# Reshaping a nanobody against a Limosilactobacillus helicase

The starting design is a nanobody modelled against part of a DEAD/DEAH box helicase from Limosilactobacillus. All structures and outcomes discussed here are computational predictions rather than measurements.

Target: MYQLRDYQQETVDNIYKSIRQGHHSIMVQQPPRTGKTVIMADIARRATAKGNRIIFIVHRQEIVEQVIKTFKNNDVDMNLAQIGMVQTFTRHIDKLKPPAIIFVDEAHHALAETYRRILDGFPKAYKLLFTATPYRLNGKGFTDVADDLITGKSVPWLIKHSFLAPVDYYAPSQIDISKLRTKSTGDFSCLLYTS

Starting nanobody: QVQLQESGGGLVQPGGSLRLSCAASGRTSGAIIMSWFRQAPGKEREFVATARVKSGLTFYADSVQGRFTVSRDNAKNTVYLQMNSLKPEDTAVYYCAILIYRPSGEFEWYWGQGTQVTVSS

The predicted pose of the binder on its target:
């Protein structure tokens, strides 16, 4: 089981604070390789430990097995977790047991009809919509699916504080660091606090 | 500006019913949800019920599920909370709230002044 880093724990705390404030569908933005799946695993572990079901929606098949491994390694009760491709869930929506939480990875897909059918089909479930992509919620209609936005620490901040090295962004399929730093002023607000 | 006016509170016996109303006026463009919260003496304010403006989907706190119903009258820009099977622990000031997403990219909560609900024999 992985221990959360301080910035990851801060994100978890902000998610629960948003829930207590009356939000039910929360967009969570963090840069790639900052451990979004570990954050989701921590929340899923706590929820399944209380007997709550979760659904985890991914867009690509190769992500399914990575999430399963991370969830098992973080003591998620896999009998209460339904992890899969969006297409599988929409085809078999009648067979899904109602969850308490729906996780969406790559949440820039959340406006697509296939995702909307699942999200709207379980109105009592909390929705946690994770993305690495910078967002302005009003420009794309995302307020149809989200009612809060939580943003993580910037890539420059994480490099400055030694949570990321620049080499993590130059792996064999290089990530363009300028894209990870290009945030419009209106798309980002820091809602994270160190306690 | 956005103004919220609650009404319908009062004193009721256990097992009784009340219907709260909240009329919203002013600049309500961008409204996402209309919600009810409550605050009992000596406690923090807690969520009660929500209705999404566009979809009409509703969500309830566990403590009121099955007893309270939130609804909206689109023509009057008004949200209602029907409270049935009231218990002494439902005694609180009930607040209406509206969440608005502004073009500036910010979520803004607006709150009413509250209406007292007292459940006592």
């Amino acid at each position: 089981m992985y221990q959360l880093r301080d910035y990851q724990q801060e994100t978890v705390d902000n998610i629960y604070k948003s829930i207590r404030q009356g939000h039910h569908s929360i967009m969570v933005q963090q840069p790639p390789r900052t451990g979004k799946t570990v954050i989701m695993a921590d929340i899923a572990r706590r929820a399944t430990a209380k007997g709550n079901r979760i659904i985890f929606i991914v867009h690509r098949q190769e992500i399914v097995e990575q999430v399963i491994k991370t969830f098992k390694n973080n003591d998620v009760d896999m009998n209460l977790a339904q992890i899969g491709m969006v297409q599988t869930f929409t085809r078999h929506i009648d067979k899904l047991k109602p969850p308490a939480i729906i996780f969406v990875d790559e949440a820039h897909h959340a406006l697509a009809e296939t995702y909307r059918r699942i999200l709207d089909g379980f109105p009592k479930a909390y929705k946690l919509l994770f993305t690495a992509t910078p967002y302005r919620l009003n420009g794309k209609g995302f307020t149809d699916v989200a009612d809060d936005l939580i943003t993580g620490k910037s890539v420059p901040w994480l490099i400055k504080h030694s949570f990321l090295a620049p080499v993590d962004y130059y792996a064999p399929s290089q990530i363009d660091i300028s894209k990870l730093r290009t945030k419009s002023t209106g798309d980002f607000s820091c809602l994270l606090y160190t306690s | 500006q956005v103004q919220l006016q609650e009404s319908g509170g009062g004193l009721v016996q256990p097992g009784g019913s009340l219907r709260l109303s909240c009329a919203a006026s002013g600049r309500t463009s961008g409204a996402i949800i209309m919600s009810w919260f409550r605050q009992a003496p000596g406690k923090e304010r807690e969520f009660v019920a929500t209705a999404r403006v566009k979809s009409g989907l509703t969500f309830y706190a566990d403590s009121v599920q099955g007893r309270f119903t939130v609804s909206r009258d689109n023509a009057k820009n008004t949200v209602y909370l029907q409270m049935n099977s009231l218990k002494p622990e439902d005694t609180a000031v009930y607040y209406c709230a509206i969440l608005i997403y502004r073009p500036s990219g910010e979520f803004e909560w607006y709150w009413g002044q509250g209406t007292q609900v007292t459940v006592s024999s």

Numbering is sequential along each chain, without an antibody scheme. On one side of the site, binder Arg52 and Lys54 of CDR2 form salt bridges with target Asp147 and Asp144, while Ile32 of CDR1 rests on target Thr143. On the other, framework Phe37 and Phe47 meet the target loop from Gly22 to His24. CDR3 spans both sides, reaching from target His23 to Leu137. Each variant is built on and compared with the incumbent, the best design so far.

## 1. Leu99Arg/Tyr101Leu

In CDR3, Leu99 lies against target His23 and Asp147. Binder Tyr101 touches target Leu137, Asn138 and Thr143 and hydrogen-bonds to the Leu137 backbone. The variant ranks better and becomes the incumbent.

Arg99 still meets target His23, and adds a hydrogen bond to the Asp147 backbone and a salt bridge with Asp148. Leu101 retains target Leu137 and Asn138 without the hydrogen bond. A positive charge probably suits this acidic patch, although the two changes are not tested separately.

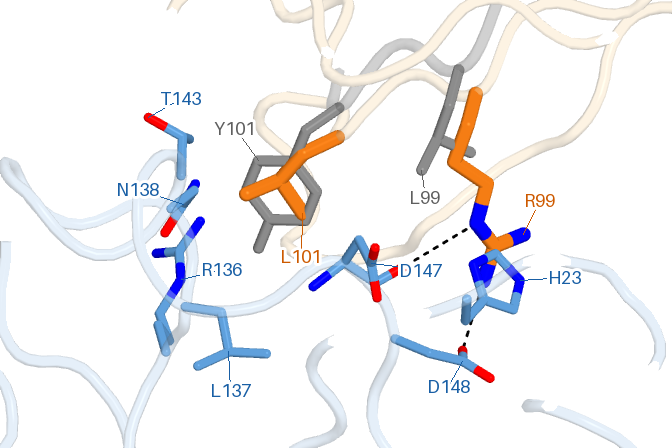
Leu99Arg/Tyr101Leu near target His23, Leu137, Asp147 and Asp148, with old side chains gray, new ones orange and target residues blue. These views use one predicted model apiece and draw its polar contacts as dashes; only those that persist from model to model count as bonds in the text.

## 2. Phe107Leu/Trp109Tyr

Further along CDR3, Phe107 covers target Leu137 and Ala146 through Leu149, and Trp109 leans on target His23. This pair ranks far better and is carried forward.

Leu107 sits against target Leu137, Phe142 and Asp148, while Tyr109 adds a hydrogen bond to its contact with target His23. The gain may reflect a better fit of the smaller side chains, the new polar bond, or both.

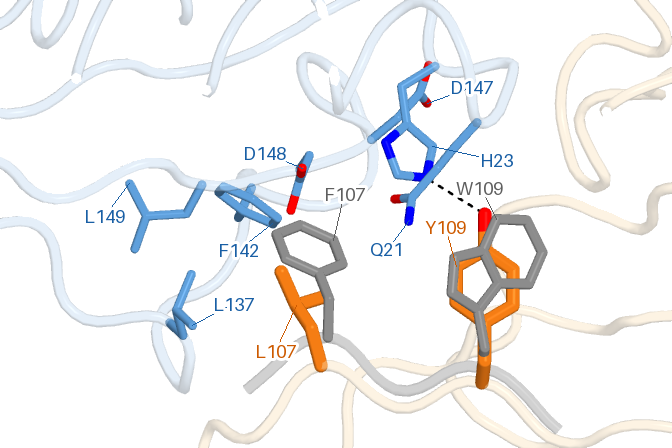
Phe107Leu/Trp109Tyr with target His23, Leu137, Phe142 and Asp148.

## 3. Ser104Asp

Ser104 in CDR3 has no lasting contact with the target. The variant ranks about level with the incumbent, which stays. Aspartate finds no partner either, so its charge presumably matters little here.

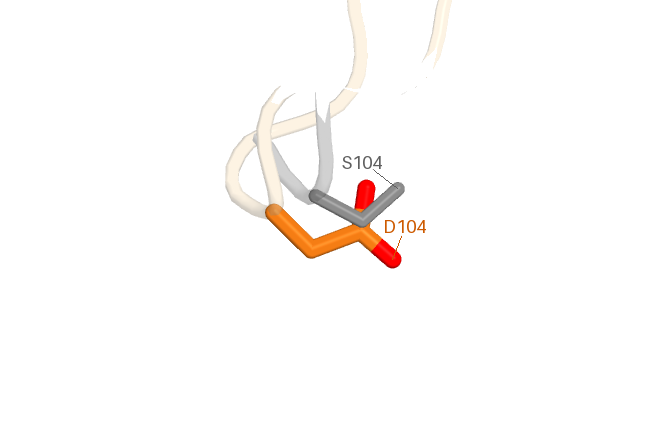
Ser104Asp, with no target residue near enough to draw.

## 4. Arg99Leu/Leu101Phe

Binder Arg99 engages target His23, Asp147 and Asp148, and binder Leu101 now touches target Leu137 and Thr143. Together the changes are expected to reduce affinity sharply, and both are dropped.

Leu99 only grazes target His23 and Asp147, while Phe101 settles on target Gly139, Phe142 and Thr143. CDR2 also loses its contacts with target Lys124. Removing arginine's salt bridge and hydrogen bond is a plausible cause, but the bulkier phenylalanine may contribute.

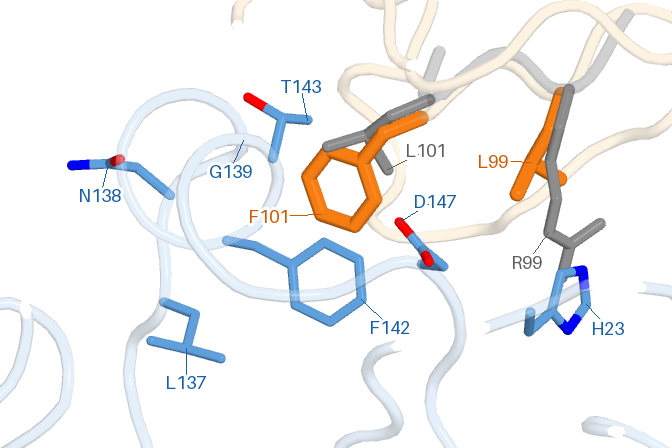
Arg99Leu/Leu101Phe with target His23, Phe142, Thr143 and Asp147.

## 5. Leu57Asp

Leu57 in CDR2 rests on target Pro123. With aspartate there, the design ranks worse and is set aside.

Asp57 scarcely reaches the proline, and binder Phe59 loses contact with target Lys124. A short, charged side chain probably covers the nonpolar ring less well, though the cost may depend on the surrounding sequence.

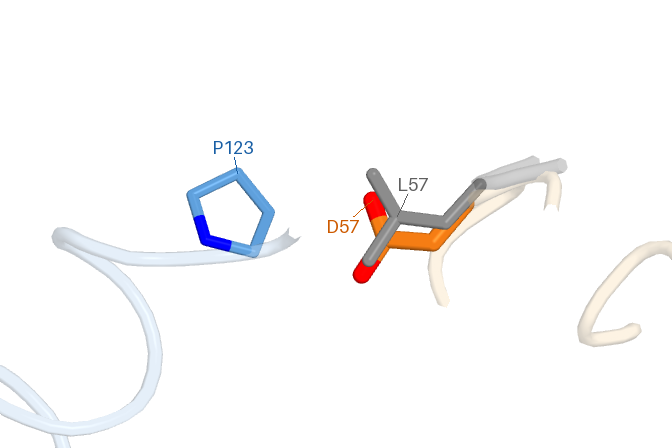
Leu57Asp beside target Pro123.

## 6. Ile33Leu

In CDR1, Ile33 only brushes target His23 and Asp147. The change is expected to enhance affinity and joins the incumbent.

Leu33 fits against target Asp147, and binder Lys54 gains a hydrogen bond to target Thr143. Leucine has the same size as isoleucine but branches further from the backbone, so shape is the likely explanation.

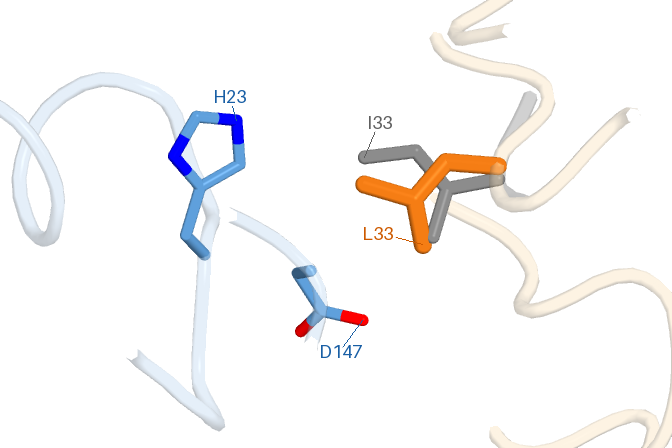
Ile33Leu with target His23 and Asp147.

## 7. Leu33Tyr/Lys54Tyr

Binder Leu33 contacts target Asp147, while binder Lys54 bonds to target Thr143 and Asp144. The double tyrosine variant ranks far worse and is discarded.

No reliable binding arrangement emerges, so new contacts cannot be assigned. A large ring might crowd position 33, and tyrosine at 54 cannot supply lysine's positive charge.

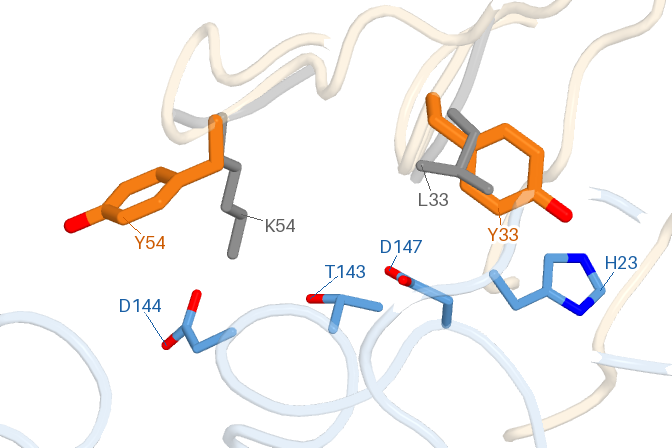
Leu33Tyr/Lys54Tyr laid onto the incumbent's pose, with target His23, Thr143, Asp144 and Asp147.

## 8. Pro103Tyr

Pro103 in CDR3 makes glancing contact with target Asn138. The ranking hardly moves, and proline stays. Tyr103 makes no consistent contact, suggesting that its ring lies outside the interface.

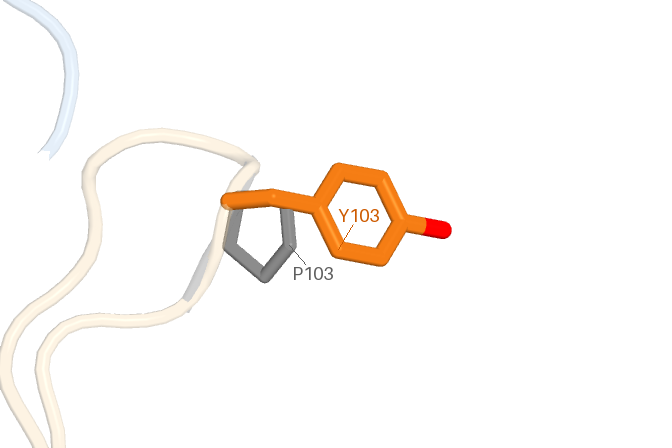
Pro103Tyr, with the old binder laid onto the new pose and no target residue close enough to show.

## 9. Thr28Ile/Leu57Asp

Thr28 in CDR1 has no regular target partner, and binder Leu57 lies on target Pro123. This variant ranks about the same and is not adopted.

Ile28 remains unengaged, and Asp57 just skims the proline. The contacts do not explain why Leu57Asp carries a cost in variant 5 but none is apparent here.

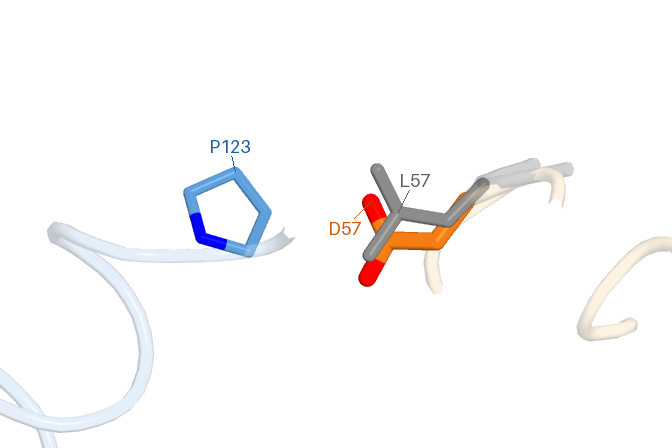
Leu57Asp next to target Pro123.

## 10. Phe59Met

Phe59 in CDR2 lies against target His24 and Lys124. Methionine is expected to reduce affinity, so phenylalanine is retained.

Met59 touches target His24 and Tyr126, and the backbone hydrogen bond between binder Thr58 and target Lys124 disappears. A flat, rigid ring may support this edge of the interface better than a flexible chain.

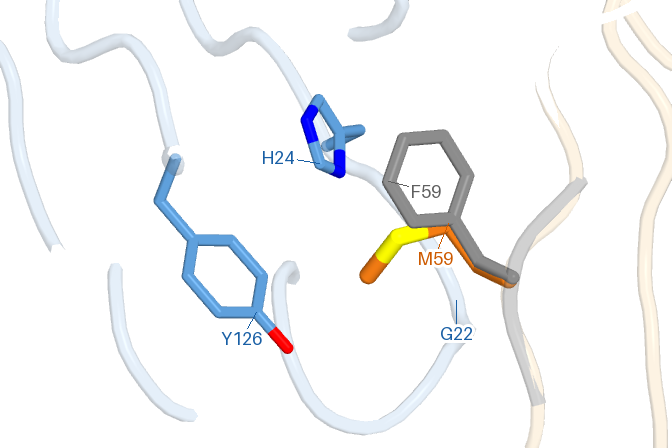
Phe59Met, with the old binder laid onto the new pose, near target Gly22, His24 and Tyr126.

## 11. Leu57Asp/Ser104Asp

Binder Leu57 meets target Pro123, whereas binder Ser104 has no stable partner. Predicted affinity is essentially unchanged, and the incumbent stands.

Asp57 hardly reaches the proline, and Asp104 stays free. Binder Phe59 again loses target Lys124, so that loss alone seems insufficient to lower the ranking.

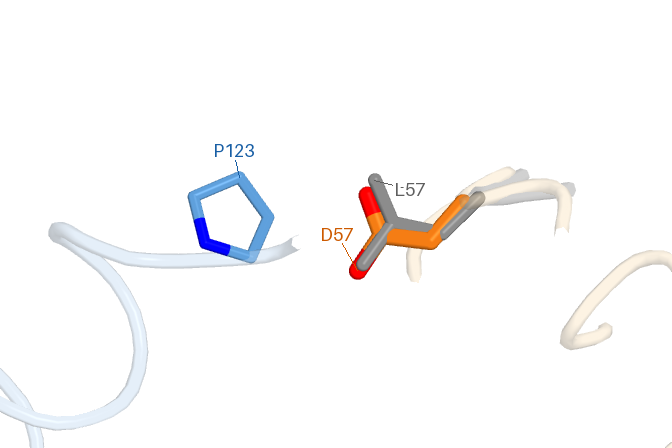
Leu57Asp and target Pro123.

## 12. Thr28Ile/Ser55Asn

Neither Thr28 in CDR1 nor Ser55 in CDR2 consistently touches the target. The variant ranks alongside the incumbent without replacing it.

Both new side chains also lack partners. Binder Lys54 loses its hydrogen bond to target Thr143, which suggests that this bond is dispensable.

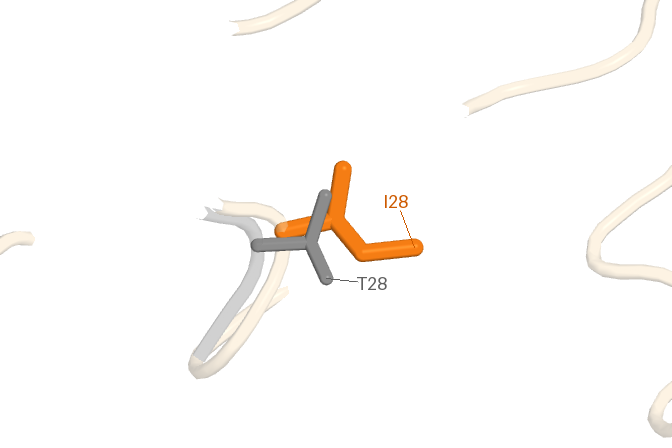
Thr28Ile, with no target residue within drawing distance.

## 13. Ile32Pro

Ile32 in CDR1 sits on target Thr143. Proline ranks worse and is not kept.

Pro32 only grazes target Asp147, and the nanobody shifts. Binder Arg99 gains hydrogen bonds to target His23 and the Gln21 backbone, and binder Leu101 reaches target Ala146. However, binder Lys54 loses target Thr143 and Asp144, and binder Phe37 leaves target Gln21. Proline's constrained backbone may reshape CDR1, costing more than the new contacts repay.

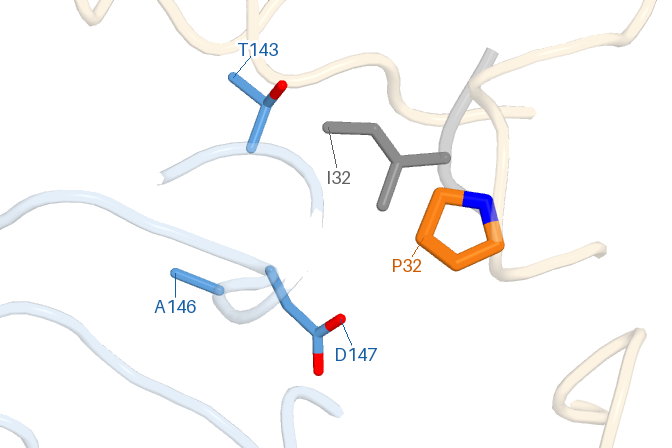
Ile32Pro with target Thr143, Ala146 and Asp147.

## 14. Lys54Arg/Leu57Asp

Binder Lys54 has a hydrogen bond to target Thr143 and a salt bridge with Asp144, while binder Leu57 covers target Pro123. The pair ranks about even with the incumbent, which remains.

Arg54 hydrogen-bonds to the backbones of target Thr143 and Asp144 and rests against the latter, but approaches the like charge of target Arg116. Asp57 again makes little contact. Gains and losses may roughly cancel.

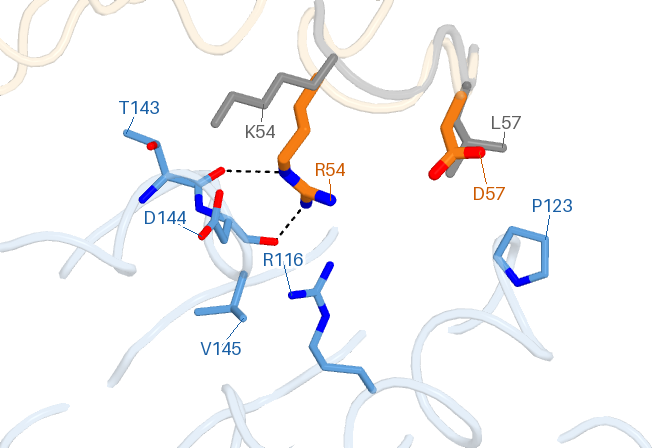
Lys54Arg/Leu57Asp with target Arg116, Pro123, Thr143 and Asp144.

## 15. Leu57Phe/Pro103Leu

Binder Leu57 contacts target Pro123, and binder Pro103 brushes target Asn138. These changes are expected to reduce affinity and are left behind.

Phe57 still meets target Pro123, while Leu103 finds no partner. Binder Thr58 and Phe59 both lose target Lys124, and binder Lys54 loses its bond to target Thr143. The larger ring may disturb CDR2, though an effect of removing the CDR3 proline cannot be excluded.

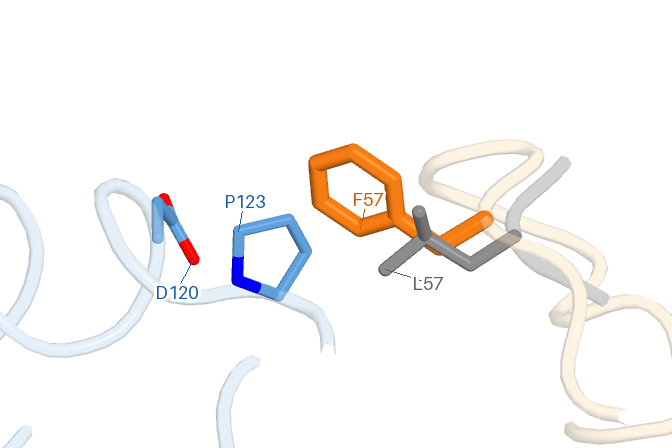
Leu57Phe with target Asp120 and Pro123.

## 16. Thr58Val/Tyr109Ser

Thr58 in CDR2 makes a backbone hydrogen bond with target Lys124, and Tyr109 in CDR3 both lies against and hydrogen-bonds to target His23. The variant ranks far worse, leaving the incumbent in place.

Neither new residue holds a target contact. Other contacts rearrange, including a new hydrogen bond from binder Arg99 to target His23, but apparently fail to compensate. Serine is probably too short to replace tyrosine, although either change could account for the decline.

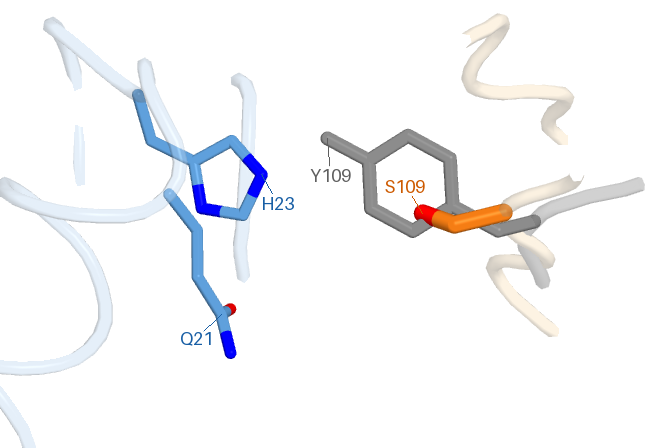
Tyr109Ser with target Gln21 and His23.

## 17. Leu33Tyr/Leu107Val

Binder Leu33 rests on target Asp147, and binder Leu107 on target Phe142 and Asp148. This combination ranks far worse and is rejected.

The nanobody cannot be placed with confidence. Variant 7 shares both Leu33Tyr and this result, which points toward crowding at position 33 without isolating it. The shorter valine may also reach target Phe142 poorly.

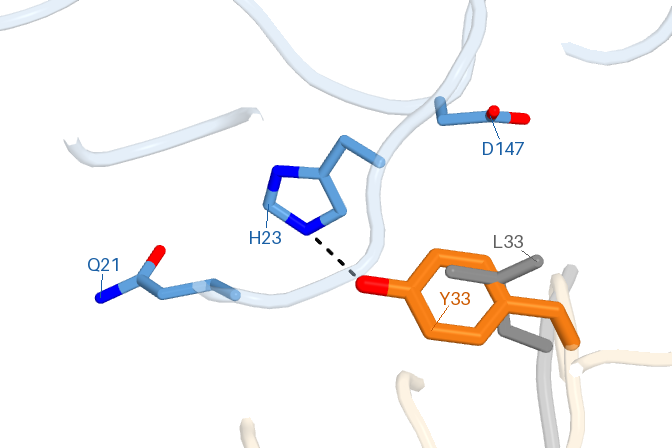
Leu33Tyr with target Gln21, His23 and Asp147.

## The final design and what the target favors

The best design is variant 6, which carries Ile33Leu/Leu99Arg/Tyr101Leu/Phe107Leu/Trp109Tyr. It ranks far better than the start, and its interface is predicted with confidence.

Final nanobody: QVQLQESGGGLVQPGGSLRLSCAASGRTSGAILMSWFRQAPGKEREFVATARVKSGLTFYADSVQGRFTVSRDNAKNTVYLQMNSLKPEDTAVYYCAIRILRPSGELEYYWGQGTQVTVSS

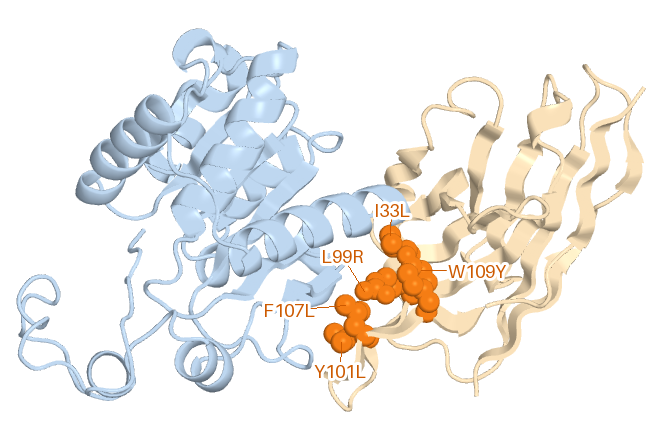
The whole final complex, with the target pale blue, the binder pale orange and side chains that differ from the start as orange spheres.

The predictions favor positive side chains facing the target's acidic patch: binder Arg52, Lys54 and Arg99 pair with target Asp147, Asp144 and Asp148, respectively. Around them, medium-sized aliphatic residues are preferred, namely binder Ile32, Leu33, Leu101 and Leu107, with the last two reaching target Leu137 and Phe142. The evidence for the CDR3 choices comes from paired changes.

The target stretch from Gln21 to His24 is met by aromatic rings: binder Tyr109, which also supplies a hydrogen bond, Phe59, and the unvaried framework residues Phe37 and Phe47. Binder Leu57 and Thr58 complete the edge at target Pro123 and Lys124, although aspartate at 57 is tolerated in several combinations.

Within the binder, the predictions argue against proline at 32 and methionine at 59 and, less directly, against large rings at 33 or 57 and the loss of Arg99 or Tyr109. The changes tried at positions 28, 55, 103 and 104, which make little or no target contact, bring no predicted benefit.